# Fitting a nanobody to an oily, acidic face of RelE

How do you cover a greasy patch that has negative charges beside it? Nonpolar side chains favor burial, while carboxylates resist giving up their water unless they find a partner. A site on RelE, an addiction module toxin from *Weissella confusa*, presents a nanobody with both problems. All structures here are computed, and shifts in binding come from a prediction model's rating of each variant's interface, not from measurement.

Target sequence: MEEQLTFPDGLKPVLPNVFLSRVTRFIADNDLKDISEDIYDELEAAVDFLAETNTLPPEYKLHLLVKQPWLGYLEFHLFDDILIIAKYNNRQNTFKFLWIKTHEELHDGNIE

Starting nanobody: QVQLVESGGGLAKPGGSLRLSCVATGTISQILRMGWYRQAPGKDRELVAEIMIYGRTNYADSVKGRFTISRDDAKNAVYLQMSDLKSEDTAVYYCNIRLIAPPSSSKGAEDYWGQGTRVTVSS

Structure prediction before any mutation:
């Protein structure tokens, strides 16, 4: 049985302006305009799940990253090759969205 | 405490225009989405328009091309520009804002509603 990551009640999904800009840039850089509505729909669904249930459904494959430079970050899948990188802050009980990347971009180690 | 103050409703003739405003005051965290709903007598409340944190908008089919939603995050405000008004648009219009909940809440986000502003379109 695989354990699903869950967080304390009142988990706050935070989407900083820099993350919002990264989503726009990611869609452009990866030529994904034709599915941009689906990307935004799935992001909105993920935000709602986090805010309402303090976790994500198993389909998102939420897990900790365990290798540098991503050690201590969280990752989940919007789609097969579209990943969200996030950070949990236990003091504030916040789930902060940080990057959107492909697997190739993640392996390149670019934290910009 | 979050309070929503709506304004801009009133009487219009068919083909006319009105601009609704809603300003959120109090302790305002990050606003995830803002929107306008309406309720005509004897009907259920329905979504008219919403605008997301990403700037993406959704409109009811009945208002597409006639209404425009916008937000001003510096003022914590949402607006509905209504053009080419029809008698079917007669309703009480409610502002809705979904924002990050305060630390004491068992949920991560909460919805707040305005008191409503009446729009009447009559010939």
């Amino acid at each position: 049985m695989e354990e699903q990551l869950t967080f304390p009640d009142g988990l706050k999904p935070v989407l900083p302006n820099v993350f919002l800009s990264r989503v726009t840039r990611f869609i452009a850089d990866n030529d994904l305009k034709d599915i941009s509505e689906d990307i935004y729909d799935e992001l909105e669904a993920a935000v709602d799940f986090l805010a309402e249930t303090n976790t994500l459904p198993p389909e998102y494959k939420l897990h900790l990253l365990v290798k540098q430079p991503w050690l201590g970050y969280l990752e989940f899948h919007l789609f097969d090759d579209i990943l969200i990188i996030a950070k949990y802050n236990n003091r504030q009980n916040t789930f902060k969205f940080l990057w959107i990347k492909t697997h190739e971009e993640l392996h390149d180690g670019n934290i910009e | 405490q979050v309070q929503l103050v709506e304004s801009g409703g009133g009487l219009a003739k068919p083909g006319g225009s009105l601009r609704l405003s809603c300003v959120a005051t109090g302790t305002i965290s990050q606003i995830l989405r803002m929107g306008w709903y309406r309720q005509a007598p004897g009907k259920d409340r329905e979504l008219v328009a919403e605008i997301m944190i990403y700037g993406r908008t959704n409109y009811a089919d009945s208002v597409k091309g006639r209404f425009t939603i916008s937000r001003d995050d510096a003022k914590n405000a949402v607006y509905l520009q209504m053009s080419d008004l029809k008698s079917e648009d007669t309703a009480v219009y409610y502002c809705n804002i979904r924002l990050i909940a305060p630390p004491s809440s068992s949920k991560g986000a909460e919805d707040y509603w305005g008191q409503g502003t009446r729009v009447t379109v009559s010939s």

Numbering runs sequentially along each chain, not by an antibody scheme. The binder reaches the site with three loops, CDR1, CDR2 and CDR3. Each round changes the current lead, the best binder so far.

## Round 1

We begin with tyrosine 54 to lysine and serine 106 to tyrosine. In CDR2, Tyr54 rests against the target's Leu15, Leu20, Tyr40, Leu43 and Glu44, while Ser106 in CDR3 shares a backbone hydrogen bond with target Gly10.

The pair is expected to reduce affinity sharply, and no reliable binding arrangement emerges. Putting a charge into a largely oily patch is one plausible cause.

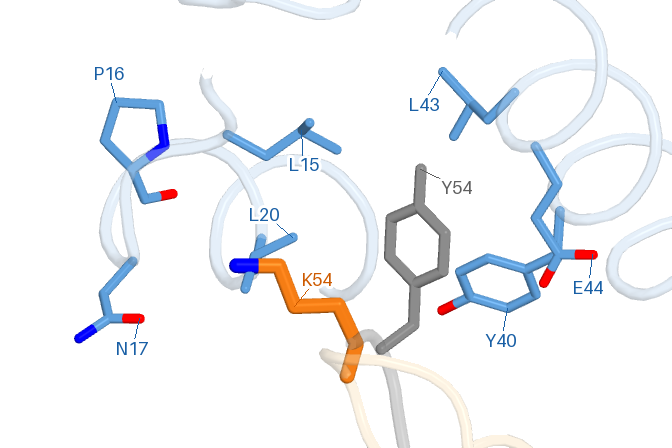
Tyrosine 54 (gray) to lysine (orange), overlaid on the lead's pose, with target residues including Leu20, Tyr40 and Leu43 in blue. The close-ups each come from a single predicted structure, whose polar contacts are dashed; the text goes by what most predictions agree on, which may be fewer bonds.

## Round 2

Next come isoleucine 100 to leucine and lysine 107 to aspartate, both in CDR3. Ile100 lies against target Lys12 and Pro13, and Lys107 forms a salt bridge with target Glu52.

Predicted affinity falls steeply, and the binder cannot be placed with confidence. Reversing a charge beside a glutamate looks more disruptive than reshaping a nonpolar side chain, though this round cannot separate them.

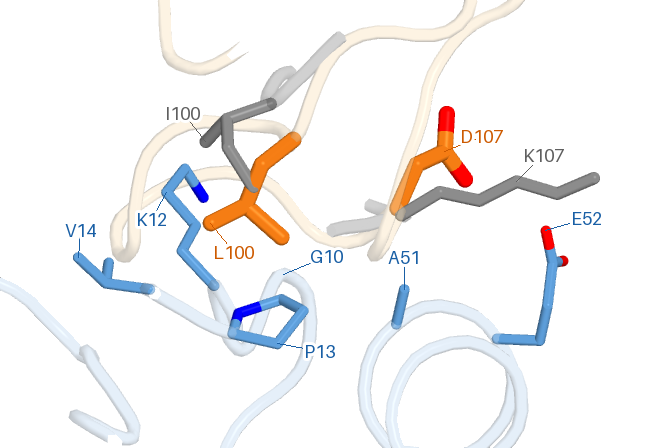
Lysine 107 to aspartate and isoleucine 100 to leucine, overlaid near target Lys12, Pro13 and Glu52.

## Round 3

This round combines tyrosine 54 to phenylalanine with glycine 108 to tyrosine. Tyr54 occupies the oily patch, and Gly108 in CDR3 bonds backbone to backbone with target Ala51.

Together they are expected to reduce affinity greatly, leaving the pose uncertain. Position 54 loses only a hydroxyl, whereas 108 gains a whole ring where the backbones meet, so crowding there seems likelier.

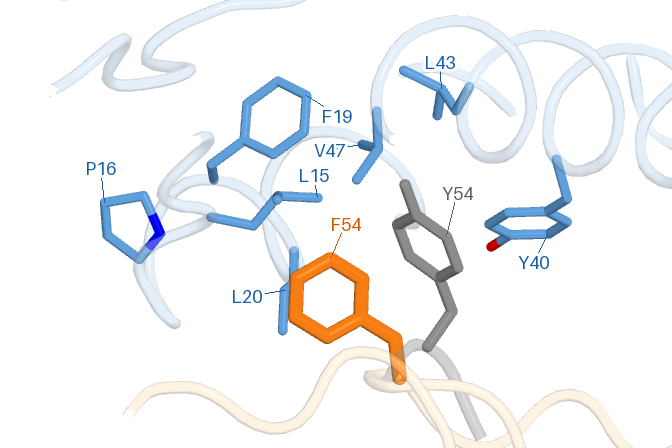
Tyrosine 54 to phenylalanine, overlaid among target Leu15, Leu20, Tyr40 and Leu43.

## Round 4

The single change is serine 105 to histidine, at a CDR3 position that only grazes target Gly10.

A large reduction in affinity is expected, with no dependable pose. So faint an original contact does not explain the loss.

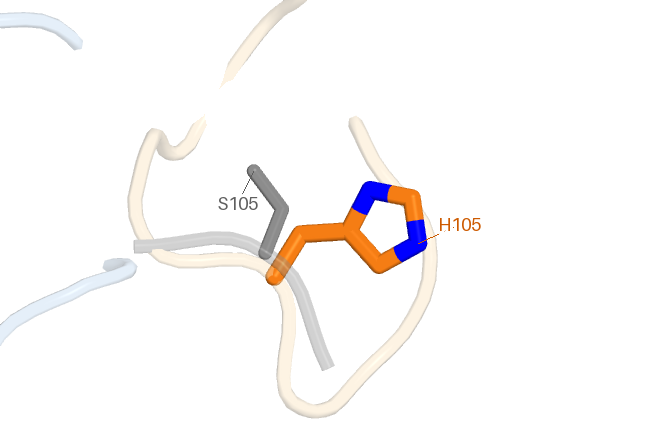
Serine 105 to histidine, with no target residue close enough to draw.

## Round 5

Tyrosine 54 to histidine arrives with isoleucine 100 to lysine. The old residues cover the oily patch and the target's Lys12 and Pro13, respectively.

The combination is expected to reduce affinity. The binder adopts a different pose, with His54 against target Glu42, Glu59 and Tyr60 and hydrogen bonded to the backbone of target His77 and Leu78. Lys100 merely brushes target Ile35, Asp80 and Ile82. Making both contacts more polar may weaken the original site's appeal.

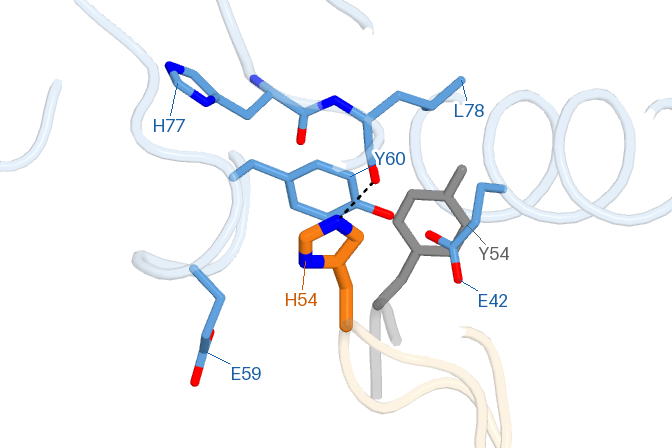
Tyrosine 54 to histidine near target Glu42, Tyr60 and His77, with the old binder overlaid on the new pose.

## Round 6

Now the changes are glutamine 30 to tyrosine and serine 106 to arginine. Gln30 in CDR1 leans on target Leu15 and hydrogen bonds to its backbone, while Ser106 pairs with target Gly10.

Expected affinity is much lower, and the docking is unresolved. Tyrosine may be unable to reproduce the glutamine's hydrogen bond, but arginine could also be responsible.

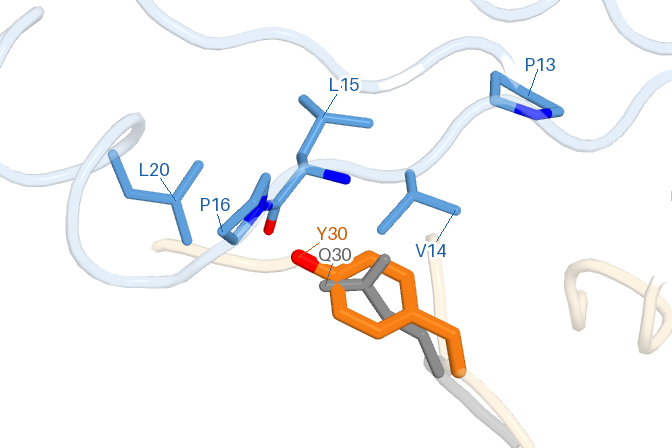
Glutamine 30 to tyrosine, overlaid beside target Val14, Leu15 and Pro16.

## Round 7

Arginine 56 to proline is paired with glycine 108 to phenylalanine. Arg56 in CDR2 forms salt bridges with target Glu37, Asp41 and Glu44 and lies against Tyr40. Gly108 holds the backbone of target Ala51.

These changes are expected to reduce affinity severely, and no convincing complex results. Proline cannot form those salt bridges, and phenylalanine may crowd the backbone contact.

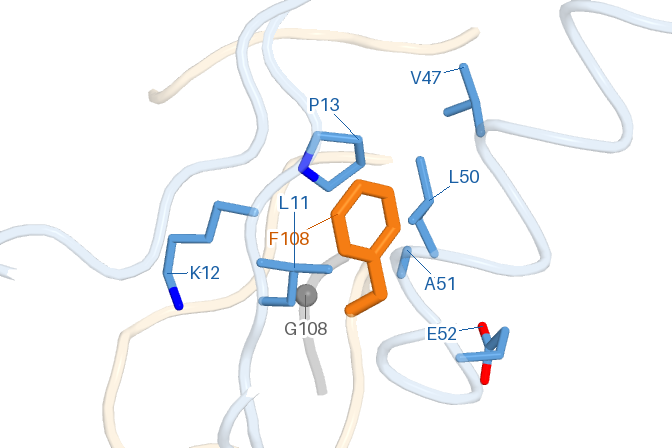
Glycine 108 to phenylalanine, overlaid near target Pro13, Ala51 and Glu52.

## Round 8

CDR3 receives proline 102 to tyrosine and glycine 108 to isoleucine. Pro102 scarcely reaches target Lys12, while Gly108 has its bond to target Ala51.

Affinity is expected to drop. In a different pose, Ile108 meets target Asp34 and Tyr102 skims target Asp80. Proline and glycine both strongly influence backbone geometry, so replacing them may reshape the loop.

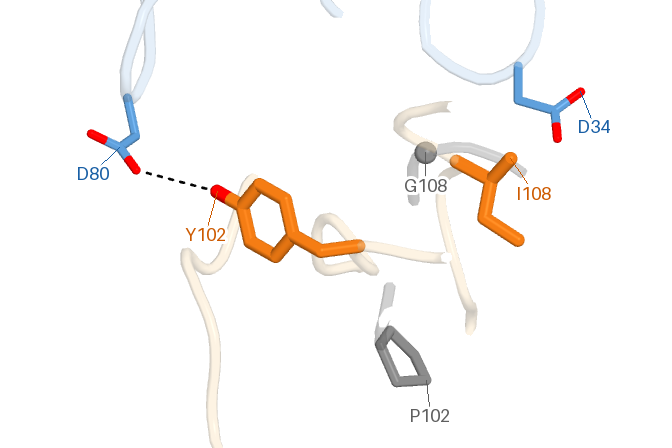
Glycine 108 to isoleucine and proline 102 to tyrosine near target Asp34 and Asp80, with the old binder overlaid on the new pose.

## Round 9

Leucine 32 to tryptophan alters a CDR1 residue that sits against target Val47.

This alone is expected to reduce affinity substantially, with no trustworthy placement of the binder. Both side chains are hydrophobic, which suggests that the indole's size or shape is the difficulty.

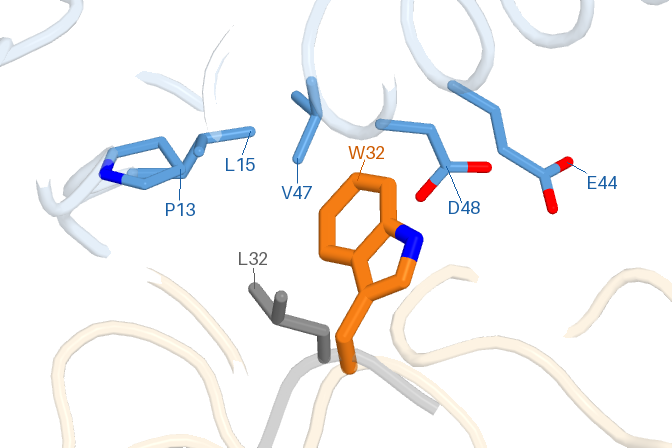
Leucine 32 to tryptophan beside target Leu15, Val47 and Asp48.

## Round 10

Isoleucine 53 to phenylalanine accompanies glycine 108 to glutamate. Ile53 in CDR2 touches target Leu20, and Gly108 adjoins target Ala51.

The prediction is for far weaker binding and an unsettled pose. Glutamate would bring bulk and negative charge near target Glu52, although the new ring at 53 might also fit poorly.

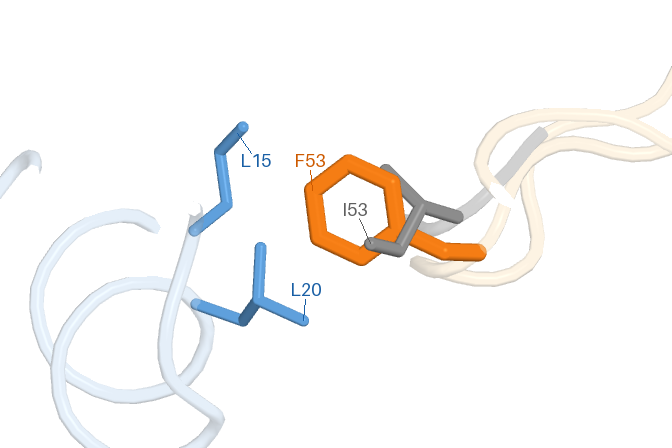
Isoleucine 53 to phenylalanine, overlaid next to target Leu15 and Leu20.

## Round 11

Methionine 52 to lysine changes a CDR2 residue resting on target Glu44.

It is expected to enhance affinity, and this variant becomes the current lead. Lys52 still rests on Glu44, without a salt bridge. Binder Ile53 leaves target Leu20 for Glu44, adding a hydrogen bond from its own backbone, while binder Tyr54 leaves Glu44 and bonds to Leu20's backbone. The gain may reflect this rearrangement or general attraction to the acidic helix.

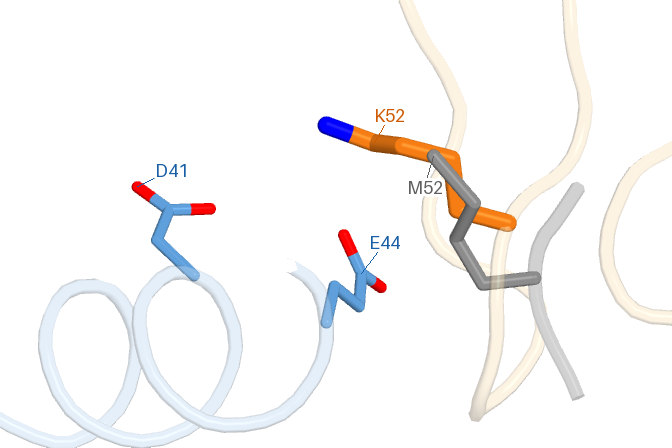
Methionine 52 to lysine beside target Asp41 and Glu44.

## Round 12

The next pair is tyrosine 54 to threonine and glycine 108 to lysine. Tyr54 now contacts target Leu20, Val23 and Tyr40, and Gly108 retains its bond to target Ala51.

A major loss of affinity is expected, with no clear binding mode. Threonine probably covers too little of the patch, and lysine may not fit where glycine does.

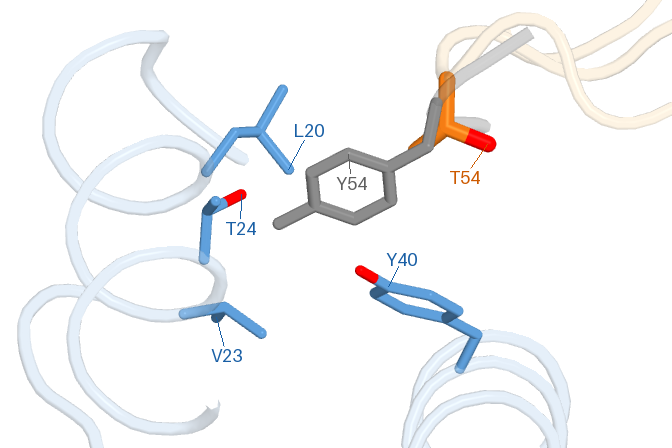
Tyrosine 54 to threonine, overlaid among target Leu20, Val23 and Tyr40.

## Round 13

CDR2 takes three changes: lysine 52 to glycine, tyrosine 54 to phenylalanine and arginine 56 to lysine. Lys52 touches target Glu44, Tyr54 covers the patch and bonds to target Leu20, and Arg56 bridges target Glu37, Asp41 and Glu44.

The trio is expected to enhance affinity and is carried forward. Phe54 nestles among target Leu15, Leu20, Val23, Tyr40 and Leu43. Lys56 lies along target Glu37, Tyr40 and Asp41, keeping the Asp41 salt bridge. Gly52 hardly reaches Glu44, and binder Ile53 returns to Leu20. Better nonpolar packing may outweigh the lost polar contacts, but no single change can be credited.

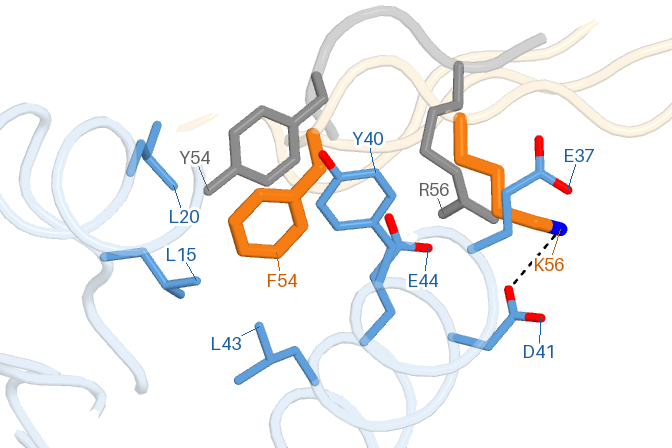
Tyrosine 54 to phenylalanine and arginine 56 to lysine, with target Leu20, Tyr40, Asp41 and Leu43.

## Round 14

Phenylalanine 54 to isoleucine comes with proline 103 to leucine. Phe54 spans the oily patch, while Pro103 in CDR3 lightly touches target Lys12.

This is expected to reduce affinity. Ile54 keeps only target Tyr40 and Leu43, and Leu103 grazes target Lys12 and Gln92. The smaller side chain probably lacks the ring's reach, though losing proline could contribute.

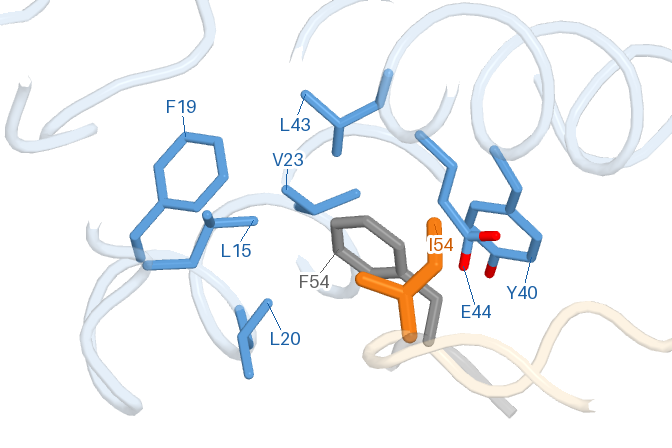
Phenylalanine 54 to isoleucine among target Leu20, Val23, Tyr40 and Leu43.

## Round 15

Lysine 107 to aspartate now appears alone. In the current lead, the backbone of Lys107 hydrogen bonds to target Lys12.

The change is expected to reduce affinity sharply. Asp107 finds no lasting partner, and binder Ser105 and Gly108 lose their bonds to target Lys12 and Ala51. New contacts with target Glu44 and Val47 do not compensate. Repulsion from the acidic surface may displace the loop, which would also fit round 2.

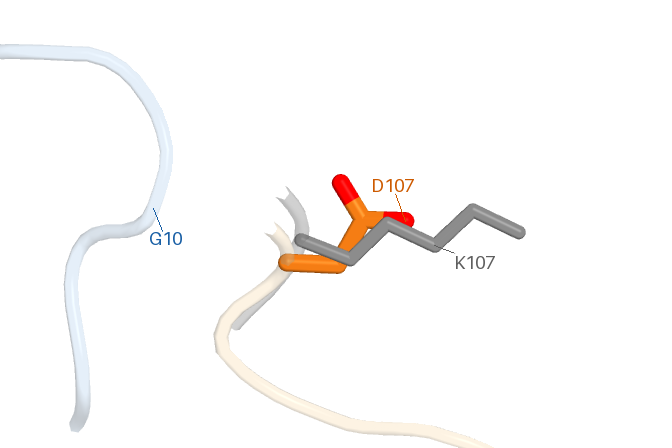
Lysine 107 to aspartate near target Gly10.

## Round 16

Proline 102 to valine joins serine 106 to histidine. Pro102 brushes target Lys12, and Ser106 shares a backbone hydrogen bond with target Gly10.

Enhanced affinity is expected, and both changes enter the current lead. Val102 and His106 only skim those same partners. Elsewhere, binder Arg33 gains a salt bridge to target Glu44, Phe54 trades target Leu15 for Glu44, and Ile100 moves from target Lys12 and Pro13 onto Leu15. The benefit seems indirect, perhaps from CDR3 settling differently.

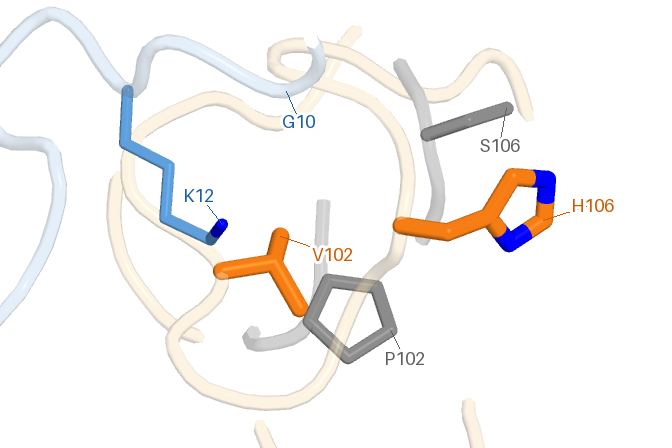
Serine 106 to histidine and proline 102 to valine near target Gly10 and Lys12.

## Round 17

Arginine 33 to histidine changes a CDR1 residue that forms salt bridges with target Glu44 and Asp48.

Affinity is expected to decline, so the current lead stands. His33 makes no consistent contact, and binder Ile100 slips from target Leu15 and Val47 back to Lys12 and Pro13. Shorter and mostly neutral, histidine probably cannot span the two carboxylates.

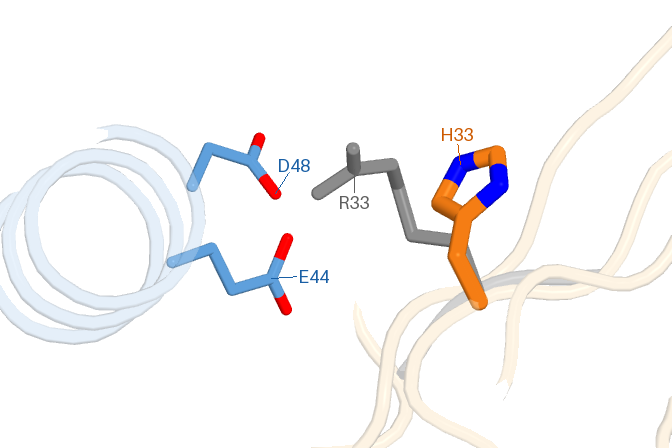
Arginine 33 to histidine beside target Glu44 and Asp48.

## What this target wants from a binder

The best design comes from round 16 and is predicted to bind far better than the starting nanobody. It differs by Gly52, Phe54, Lys56, Val102 and His106.

Final sequence: QVQLVESGGGLAKPGGSLRLSCVATGTISQILRMGWYRQAPGKDRELVAEIGIFGKTNYADSVKGRFTISRDDAKNAVYLQMSDLKSEDTAVYYCNIRLIAVPSSHKGAEDYWGQGTRVTVSS

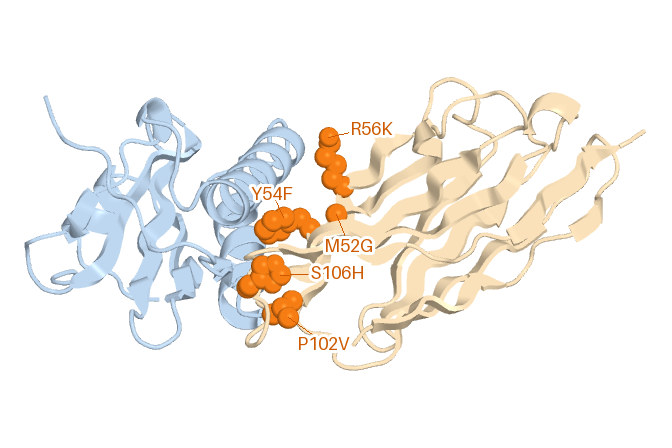
The final complex, with the target pale blue, the binder pale orange and side chains that differ from the start as orange spheres.

The predictions favor a nonpolar center flanked by positive charge. Binder Phe54 supplies a ring for the patch around target Leu20, Val23, Tyr40 and Leu43. The binder's aliphatic Leu32, Ile53 and Ile100 together cover target Leu15, Leu20 and Val47. Its basic Arg33, Lys56 and Arg98 answer the target's Asp41, Glu44, Asp48 and Glu52, while its Gln30 and the backbone of Ser105 hydrogen bond to target Leu15 and Lys12.

In the binder, the predictions disfavor aspartate at 107, tryptophan at 32 and histidine at 33 or 105, each tested alone. They also lean toward keeping glycine at 108 and avoiding nonaromatic or more polar residues at 54, though those changes always come with others. Even positions with little direct contact can shift predicted affinity either way, so judge each change by the whole interface.